The target is the transcriptional modulator of MazE/toxin, MazF, from the Terrabacteria group.

Target sequence: MVQSGDIVLIRFPQTNLKEGKLRPALVVANSPHGNEDVLLALISSRIYQTVKGFDIIIKTSDDDYIISGLKVDSVIRLGRLVTIESSIINARLGSISQERLKQVRKNLINWLKIE

Starting binder sequence: MSEENVEAAFEYWRDGLVEENPDLEPFLEEGKSIWLEYERTGGDPEEYYRRAERLLERLEAEGFSSEETSFVPYMLYYFKERMQ

Predicted starting complex, target first:
């Protein structure tokens, strides 16, 4: 069972029908309906894709880098959300700190809020 | 962690790293073997922690960067959490 703050690995199919690589994603939330659906934010090693002031970077120097299981500096792409069935998740790789998860939630709430 | 999760984690960690530095491959395989043995046997996590420590010492002695070897500190964290 995965939970909010977990980093998971998911294999996406390639357009040429070959098996895709395992890619990391952050579990943002479980479905409010109690089914096995999870909301994910995709994680990328392409730091240049970072939307400053919005996306969240996990650096190799950060306190929670070790527990994340990530292999390089990474960006949590908060504008790249997907909902999937948890059965598609290939593995739970690690987690982020509660402090970082609060930052993720704050940024998403601010994005979705209109004043 | 299940054996499937260990296999997936090591697939993720080796991807790209071994192409950049093939000398890492036997160490990644050793790390995977240590972790899989732990999950298969349910052995004493302290023994597996010590094996991972020795693996890290060898990687550092060989001159690999901390970024290249980050899978071992993660293993140390994992085993240490299970020691108490």
């Amino acid at each position: 069972m995965v939970q909010s703050g977990d980093i998971v690995l998911i294999r996406f199919p390639q357009t040429n029908l070959k098996e895709g690589k395992l890619r990391p994603a952050l579990v943002v939330a479980n479905s409010p309906h109690g089914n096995e659906d999870v909301l994910l934010a995709l994680i990328s090693s392409r730091i240049y894709q970072t939307v400053k002031g919005f996306d969240i970077i996990i650096k190799t120097s950060d306190d929670d880098y070790i527990i994340s299981g990530l292999k390089v500096d990474s960006v949590i792409r908060l504008g790249r959300l997907v909902t999937i069935e948890s059965s598609i998740i290939n593995a739970r790789l690690g987690s982020i700190s509660q402090e970082r998860l609060k930052q993720v939630r704050k940024n998403l709430i601010n994005w979705l809020k209109i004043e | 962690m299940s054996e499937e999760n260990v296999e997936a984690a090591f697939e993720y960690w080796r991807d790209g790293l071994v192409e950049e530095n093939p000398d890492l491959e036997p160490f990644l395989e050793e790390g995977k073997s240590i972790w899989l043995e732990y999950e298969r046997t349910g052995g004493d996590p302290e023994e597996y922690y010590r094996r991972a420590e020795r693996l890290l010492e060898r990687l550092e002695a060989e001159g690999f960067s901390s970024e290249e070897t980050s899978f071992v500190p993660y293993m140390l964290y994992y085993f240490k959490e299970r020691m108490q």

All structures and binding effects described here are computed predictions, and none has been measured.

## Design 1

M1L+A8Q+D15P scores far below the starting binder, which remains the working design. The variant has no reliably predicted binding position. Before the edits, binder M1 and A8 only graze the target, while loop residue D15 forms a salt bridge with target K21 and a backbone hydrogen bond to target K71. Proline removes the charge and constrains the backbone, a plausible cost, though the other edits may contribute.

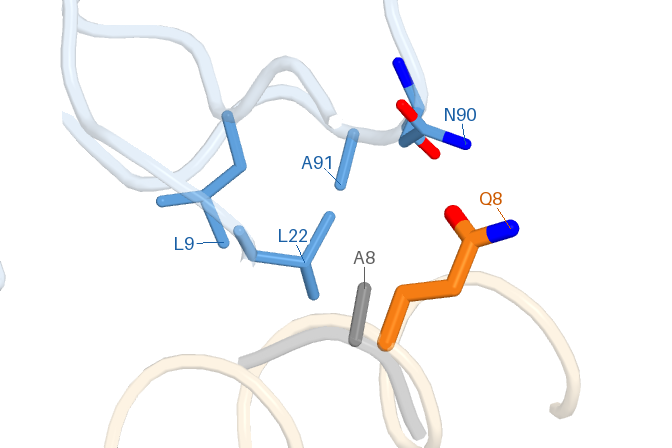
A8Q overlaid on the earlier pose near target L9, L22, N90 and A91, with the old side chain gray, the new one orange and target residues blue. Only one of the repeated predictions is pictured each time, with dashes for its possible hydrogen bonds; the description keeps to bonds found in a majority of the models.

## Design 2

Y12R+Y77L also scores far below the working design, and the complex cannot be modelled with confidence. Binder Y12, in helix 1, normally rests against target L9, P24, L70, K71 and L93 and hydrogen bonds with K71. Arginine would bring a positive charge to this largely nonpolar patch, beside a lysine. The accompanying edit shrinks the side chain that meets target I67.

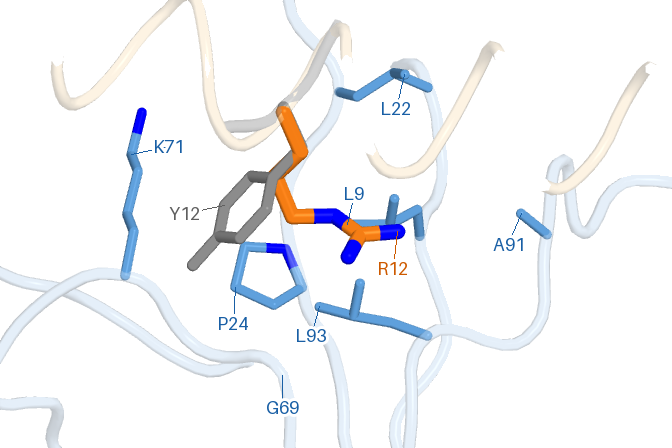
Y12R overlaid on the earlier pose among target L9, P24, K71 and L93.

## Design 3

With A9L+Y12L, the design falls far below the working design, and its placement is uncertain. Leucine keeps binder position 12 hydrophobic but lacks the ring and hydroxyl of tyrosine. Binder A9 lies just within reach of target L9 and L93, so a larger residue there may also crowd the site.

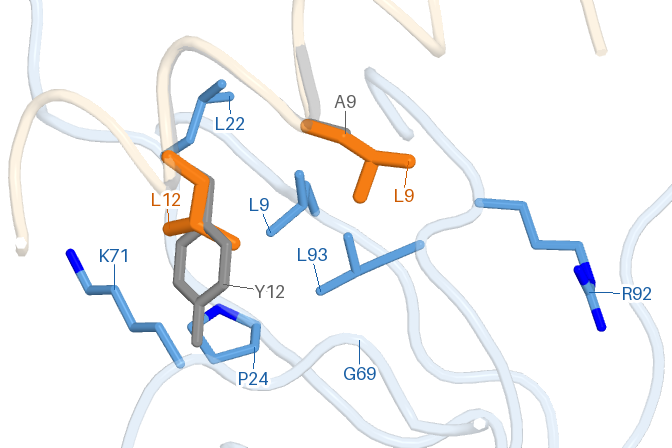
Y12L and A9L overlaid on the earlier pose near target L9, P24, K71 and L93.

## Design 4

D15M+E67Q scores below the working design. Binder M15 keeps the backbone hydrogen bond to target K71 and lies against target K21 and L22, but it cannot form the salt bridge. In helix 4, binder Q67 gains contact with target V72. The added contacts apparently do not make up for the lost charge pair.

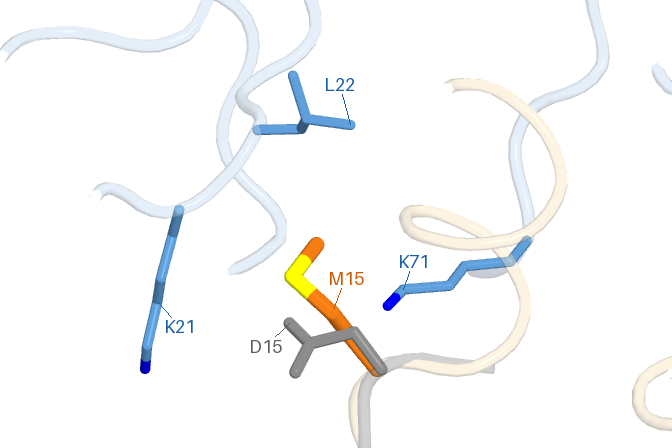
D15M beside target K21, L22 and K71.

## Design 5

Y74F+Y77L scores about level with the working design and is not carried forward. Binder F74 loses the tyrosine's hydrogen bond to the backbone of target L93 but stays against target I67 and G69. Both new side chains also reach target I66. This suggests that nonpolar contact with the target's short helix can offset the missing hydrogen bond.

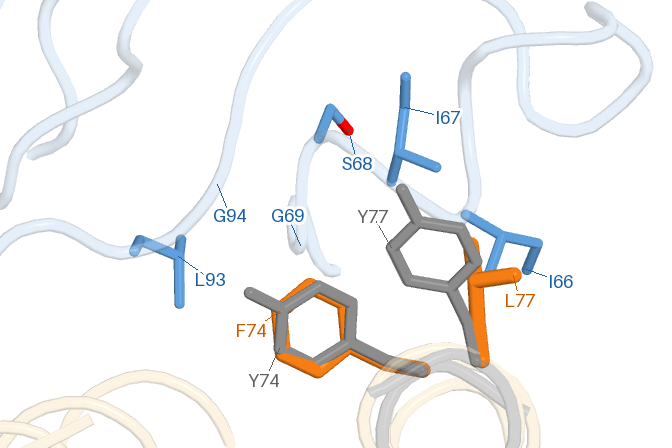
Y74F and Y77L beside target I66, I67, G69 and L93.

## Design 6

N5Q+E11L+Y77A comes in below the working design. Binder Q5 preserves the contact with target A91. Binder L11 still meets target L22 but gives up the salt bridge to target R11. Binder A77 is too short to reach target I67, and binder Y74 loses that contact too. Either the lost charge pair or the uncovered isoleucine could explain the decline.

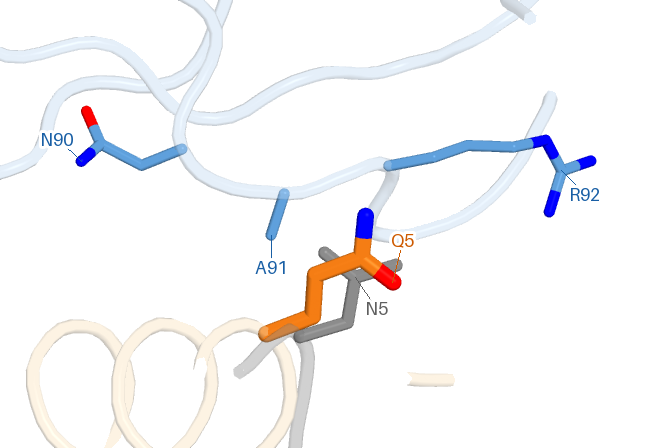
N5Q beside target N90, A91 and R92.

## Design 7

N5L+D15E+E67L scores far below the working design, with no dependable model of the complex. Glutamate retains the charge at binder position 15, although its extra length may suit target K21 less well. The leucines replace polar binder residues near target A91 and near target T60 and K71. The contacts do not reveal which edit is responsible.

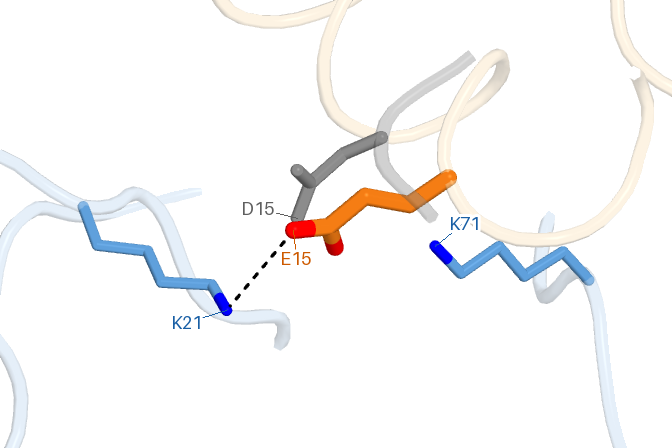
D15E beside target K21 and K71.

## Design 8

E11V+Y12F+E67R lands far below the working design and has no settled predicted position. Phenylalanine keeps the ring at binder position 12 but lacks the hydroxyl that can bond to the backbone of target K71. Valine removes the partner of target R11, and arginine puts a positive charge near target K71. The importance of the hydroxyl alone therefore stays unresolved.

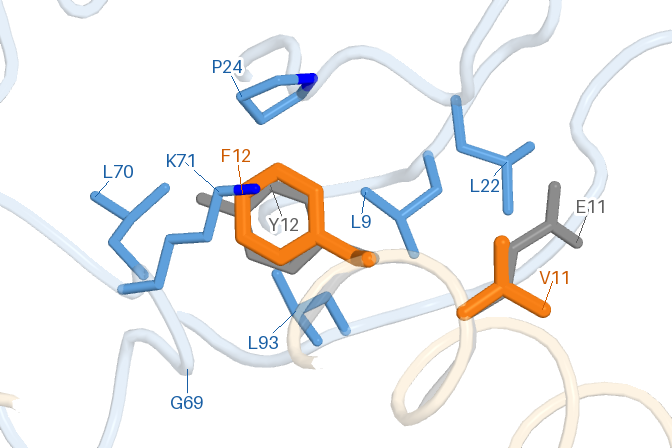
Y12F and E11V overlaid on the earlier pose near target L9, L22, P24 and K71.

## Design 9

For S70W+Y74N, the score is far below that of the working design. Binder W70 makes firmer contact with target Y65 than serine does. Binder N74 hydrogen bonds to the backbone of target I66, but the tyrosine's contacts with target I67, G69 and L93 disappear. A small polar residue seems a poor substitute for the ring, though the bulky tryptophan may share the cost.

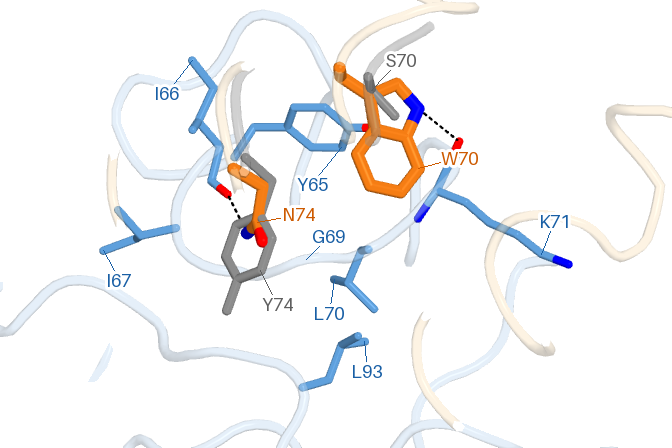
Y74N and S70W near target Y65, I66, I67, G69 and L93.

## Design 10

Y12V+D15N+Y74L scores far below the working design, and the prediction leaves the binder's position unresolved. The edits replace both the binder ring over target L9 and P24 and the one against target I67 and G69, and they neutralize the partner of target K21. With these changes combined, none can be singled out.

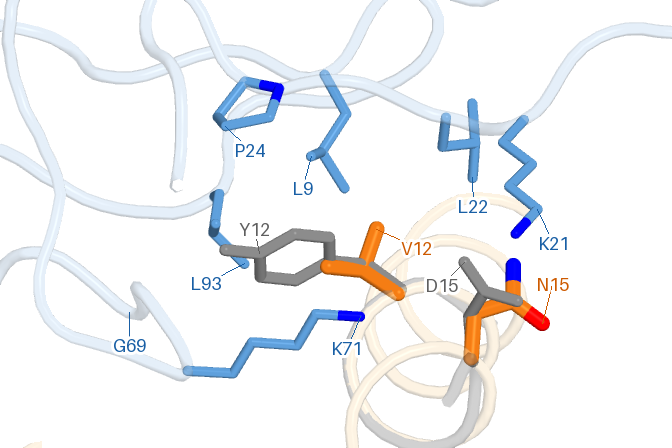
Y12V and D15N overlaid on the earlier pose near target L9, K21, P24 and K71.

## Design 11

A8E+A9F drops far below the working design, again without a reliable complex. Both binder alanines sit in helix 1 and lightly brush target L9, with A8 also near target L22 and A91, and A9 near target L93. Their small size may let the helix approach closely, leaving little room for a charged side chain or a ring.

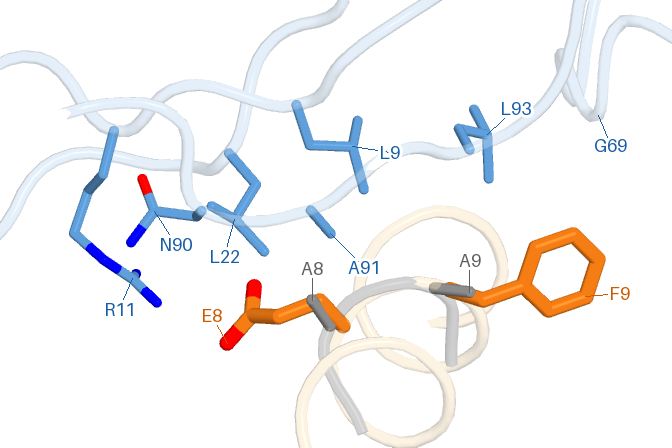
A8E and A9F overlaid on the earlier pose near target L9, L22, A91 and L93.

## Design 12

N5S+Y12N scores below the working design. The binder adopts a different pose, in which its S5 has no consistent target contact and its N12 only hydrogen bonds to target K71. The tyrosine's nonpolar contacts are gone, which suggests that the ring helps fix the original orientation.

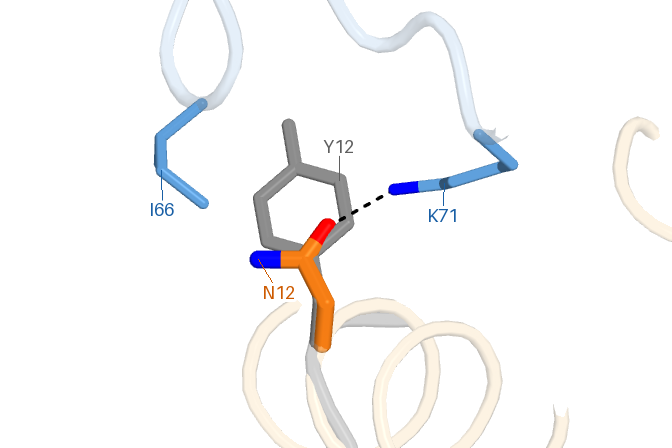
Y12N near target I66 and K71, with the old binder overlaid on the new pose.

## Design 13

Y12V+E67S ranks far below the working design, and no binding arrangement is predicted with confidence. Binder E67 has only marginal contact with target T60 and K71, so position 12 is the likelier cause. Short, branched valine probably cannot span the patch that tyrosine covers.

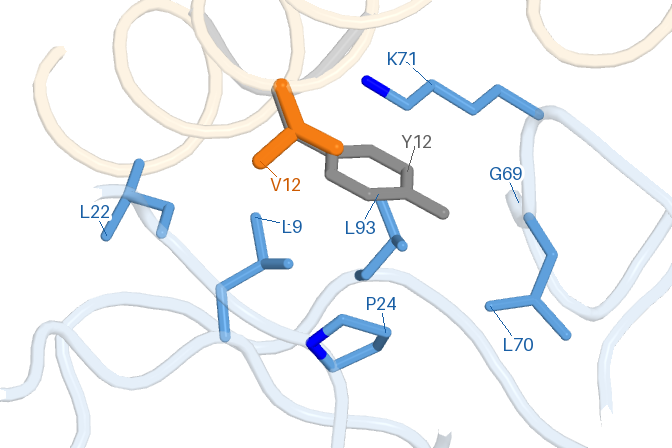
Y12V overlaid on the earlier pose among target L9, P24, L70, K71 and L93.

## Design 14

S2A+Y74F scores above the working design and replaces it. Binder position 2, in the N-terminal loop, has no consistent target contact before or after. Binder F74 gives up the hydrogen bond to target L93, keeps target I67 and G69, and adds target G94. Binder N5 also gains a hydrogen bond to the backbone of target R92. Together with design 5, this indicates that the hydroxyl at position 74 is dispensable, but neither edit can take sole credit.

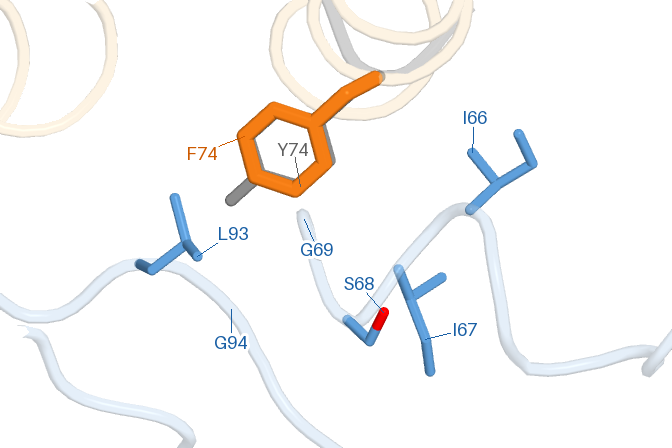
Y74F beside target I67, G69, L93 and G94.

## Design 15

M1Q+E4Y, added to design 14, scores above it and becomes the working design. Neither binder position previously holds a lasting target contact. Now binder Q1 meets target M1, and binder Y4 lies against target R92 and L93 and hydrogen bonds to R92. Binder A2 settles against target I89 and A91, and binder E3 pairs backbone to backbone with target R92, while binder N5 loses its contacts. The gain probably comes from the N-terminal loop lying along this target strand.

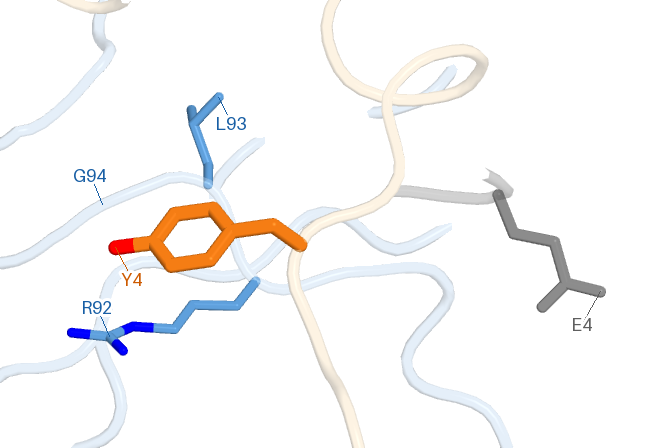
E4Y beside target R92, L93 and G94, with the old binder overlaid on the new pose.

## Design 16

E3D+E67Q+P73G scores above design 15, and its edits are kept. Binder D3 preserves the backbone pairing with target R92. In the working design, binder E67 touches target T60 but sits close to the like charge of target D73. Neutral Q67 removes that likely repulsion and adds contact with target V72. Binder G73 loses most of the proline's contact with target I66. Charge relief is a plausible explanation, but E67Q is never tested alone and also appears in the lower-scoring design 4.

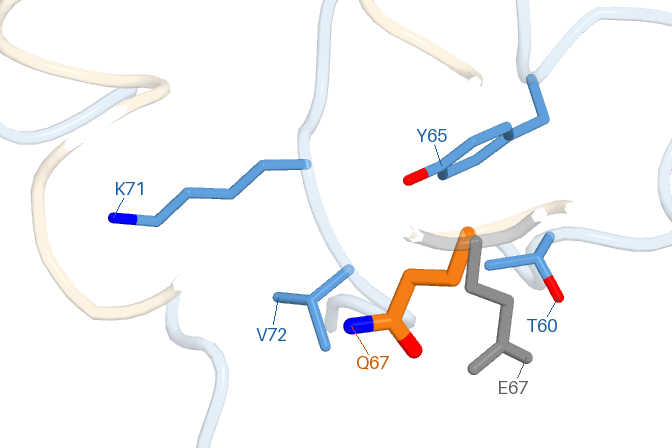
E67Q beside target T60, Y65, K71 and V72.

## The final design

Design 16 is the best overall and scores far above the starting binder, with a confidently predicted interface. It carries M1Q+S2A+E3D+E4Y+E67Q+P73G+Y74F.

Final binder sequence: QADYNVEAAFEYWRDGLVEENPDLEPFLEEGKSIWLEYERTGGDPEEYYRRAERLLERLEAEGFSSQETSFVGFMLYYFKERMQ

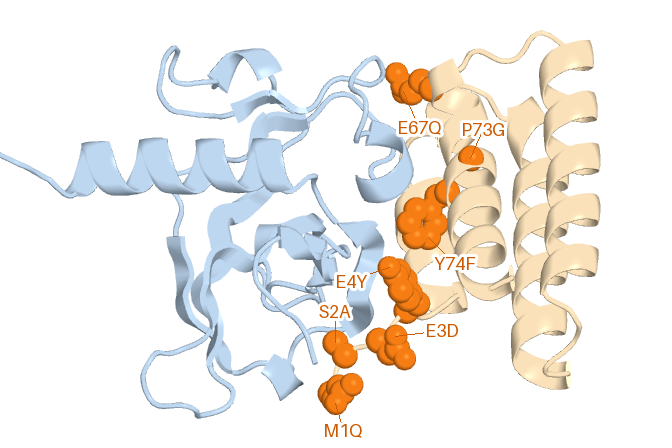
The final complex, with the target pale blue, the binder pale orange and side chains that differ from the start shown as orange spheres.

## What the target wants

The predictions favor tyrosine at binder position 12, covering target L9, P24, L70 and L93 and hydrogen bonding with K71. Every design that replaces it scores lower, although each carries other edits. Beside it, binder W13, which is never varied, contacts target L93 and bonds to the backbone of G69. Acidic residues are favored on either side: binder E11 pairs with target R11, and binder D15 with target K21 and, in the final model, K71. The alanines at binder positions 8 and 9 appear best left small.

On helix 4, the predictions favor an aromatic ring at binder position 74 and a sizeable hydrophobic residue at 77, both against target I67. Neutral glutamine appears to suit position 67, near target V72 and D73. In the N-terminal loop, they favor alanine at position 2 against target I89 and A91, backbone pairing from position 3 to target R92, and tyrosine at position 4 over target R92 and L93.

The changes to avoid, judging from these combined edits, are replacing binder Y12, altering E11 or D15, enlarging positions 8 and 9, and shrinking position 74 to asparagine or position 77 to alanine.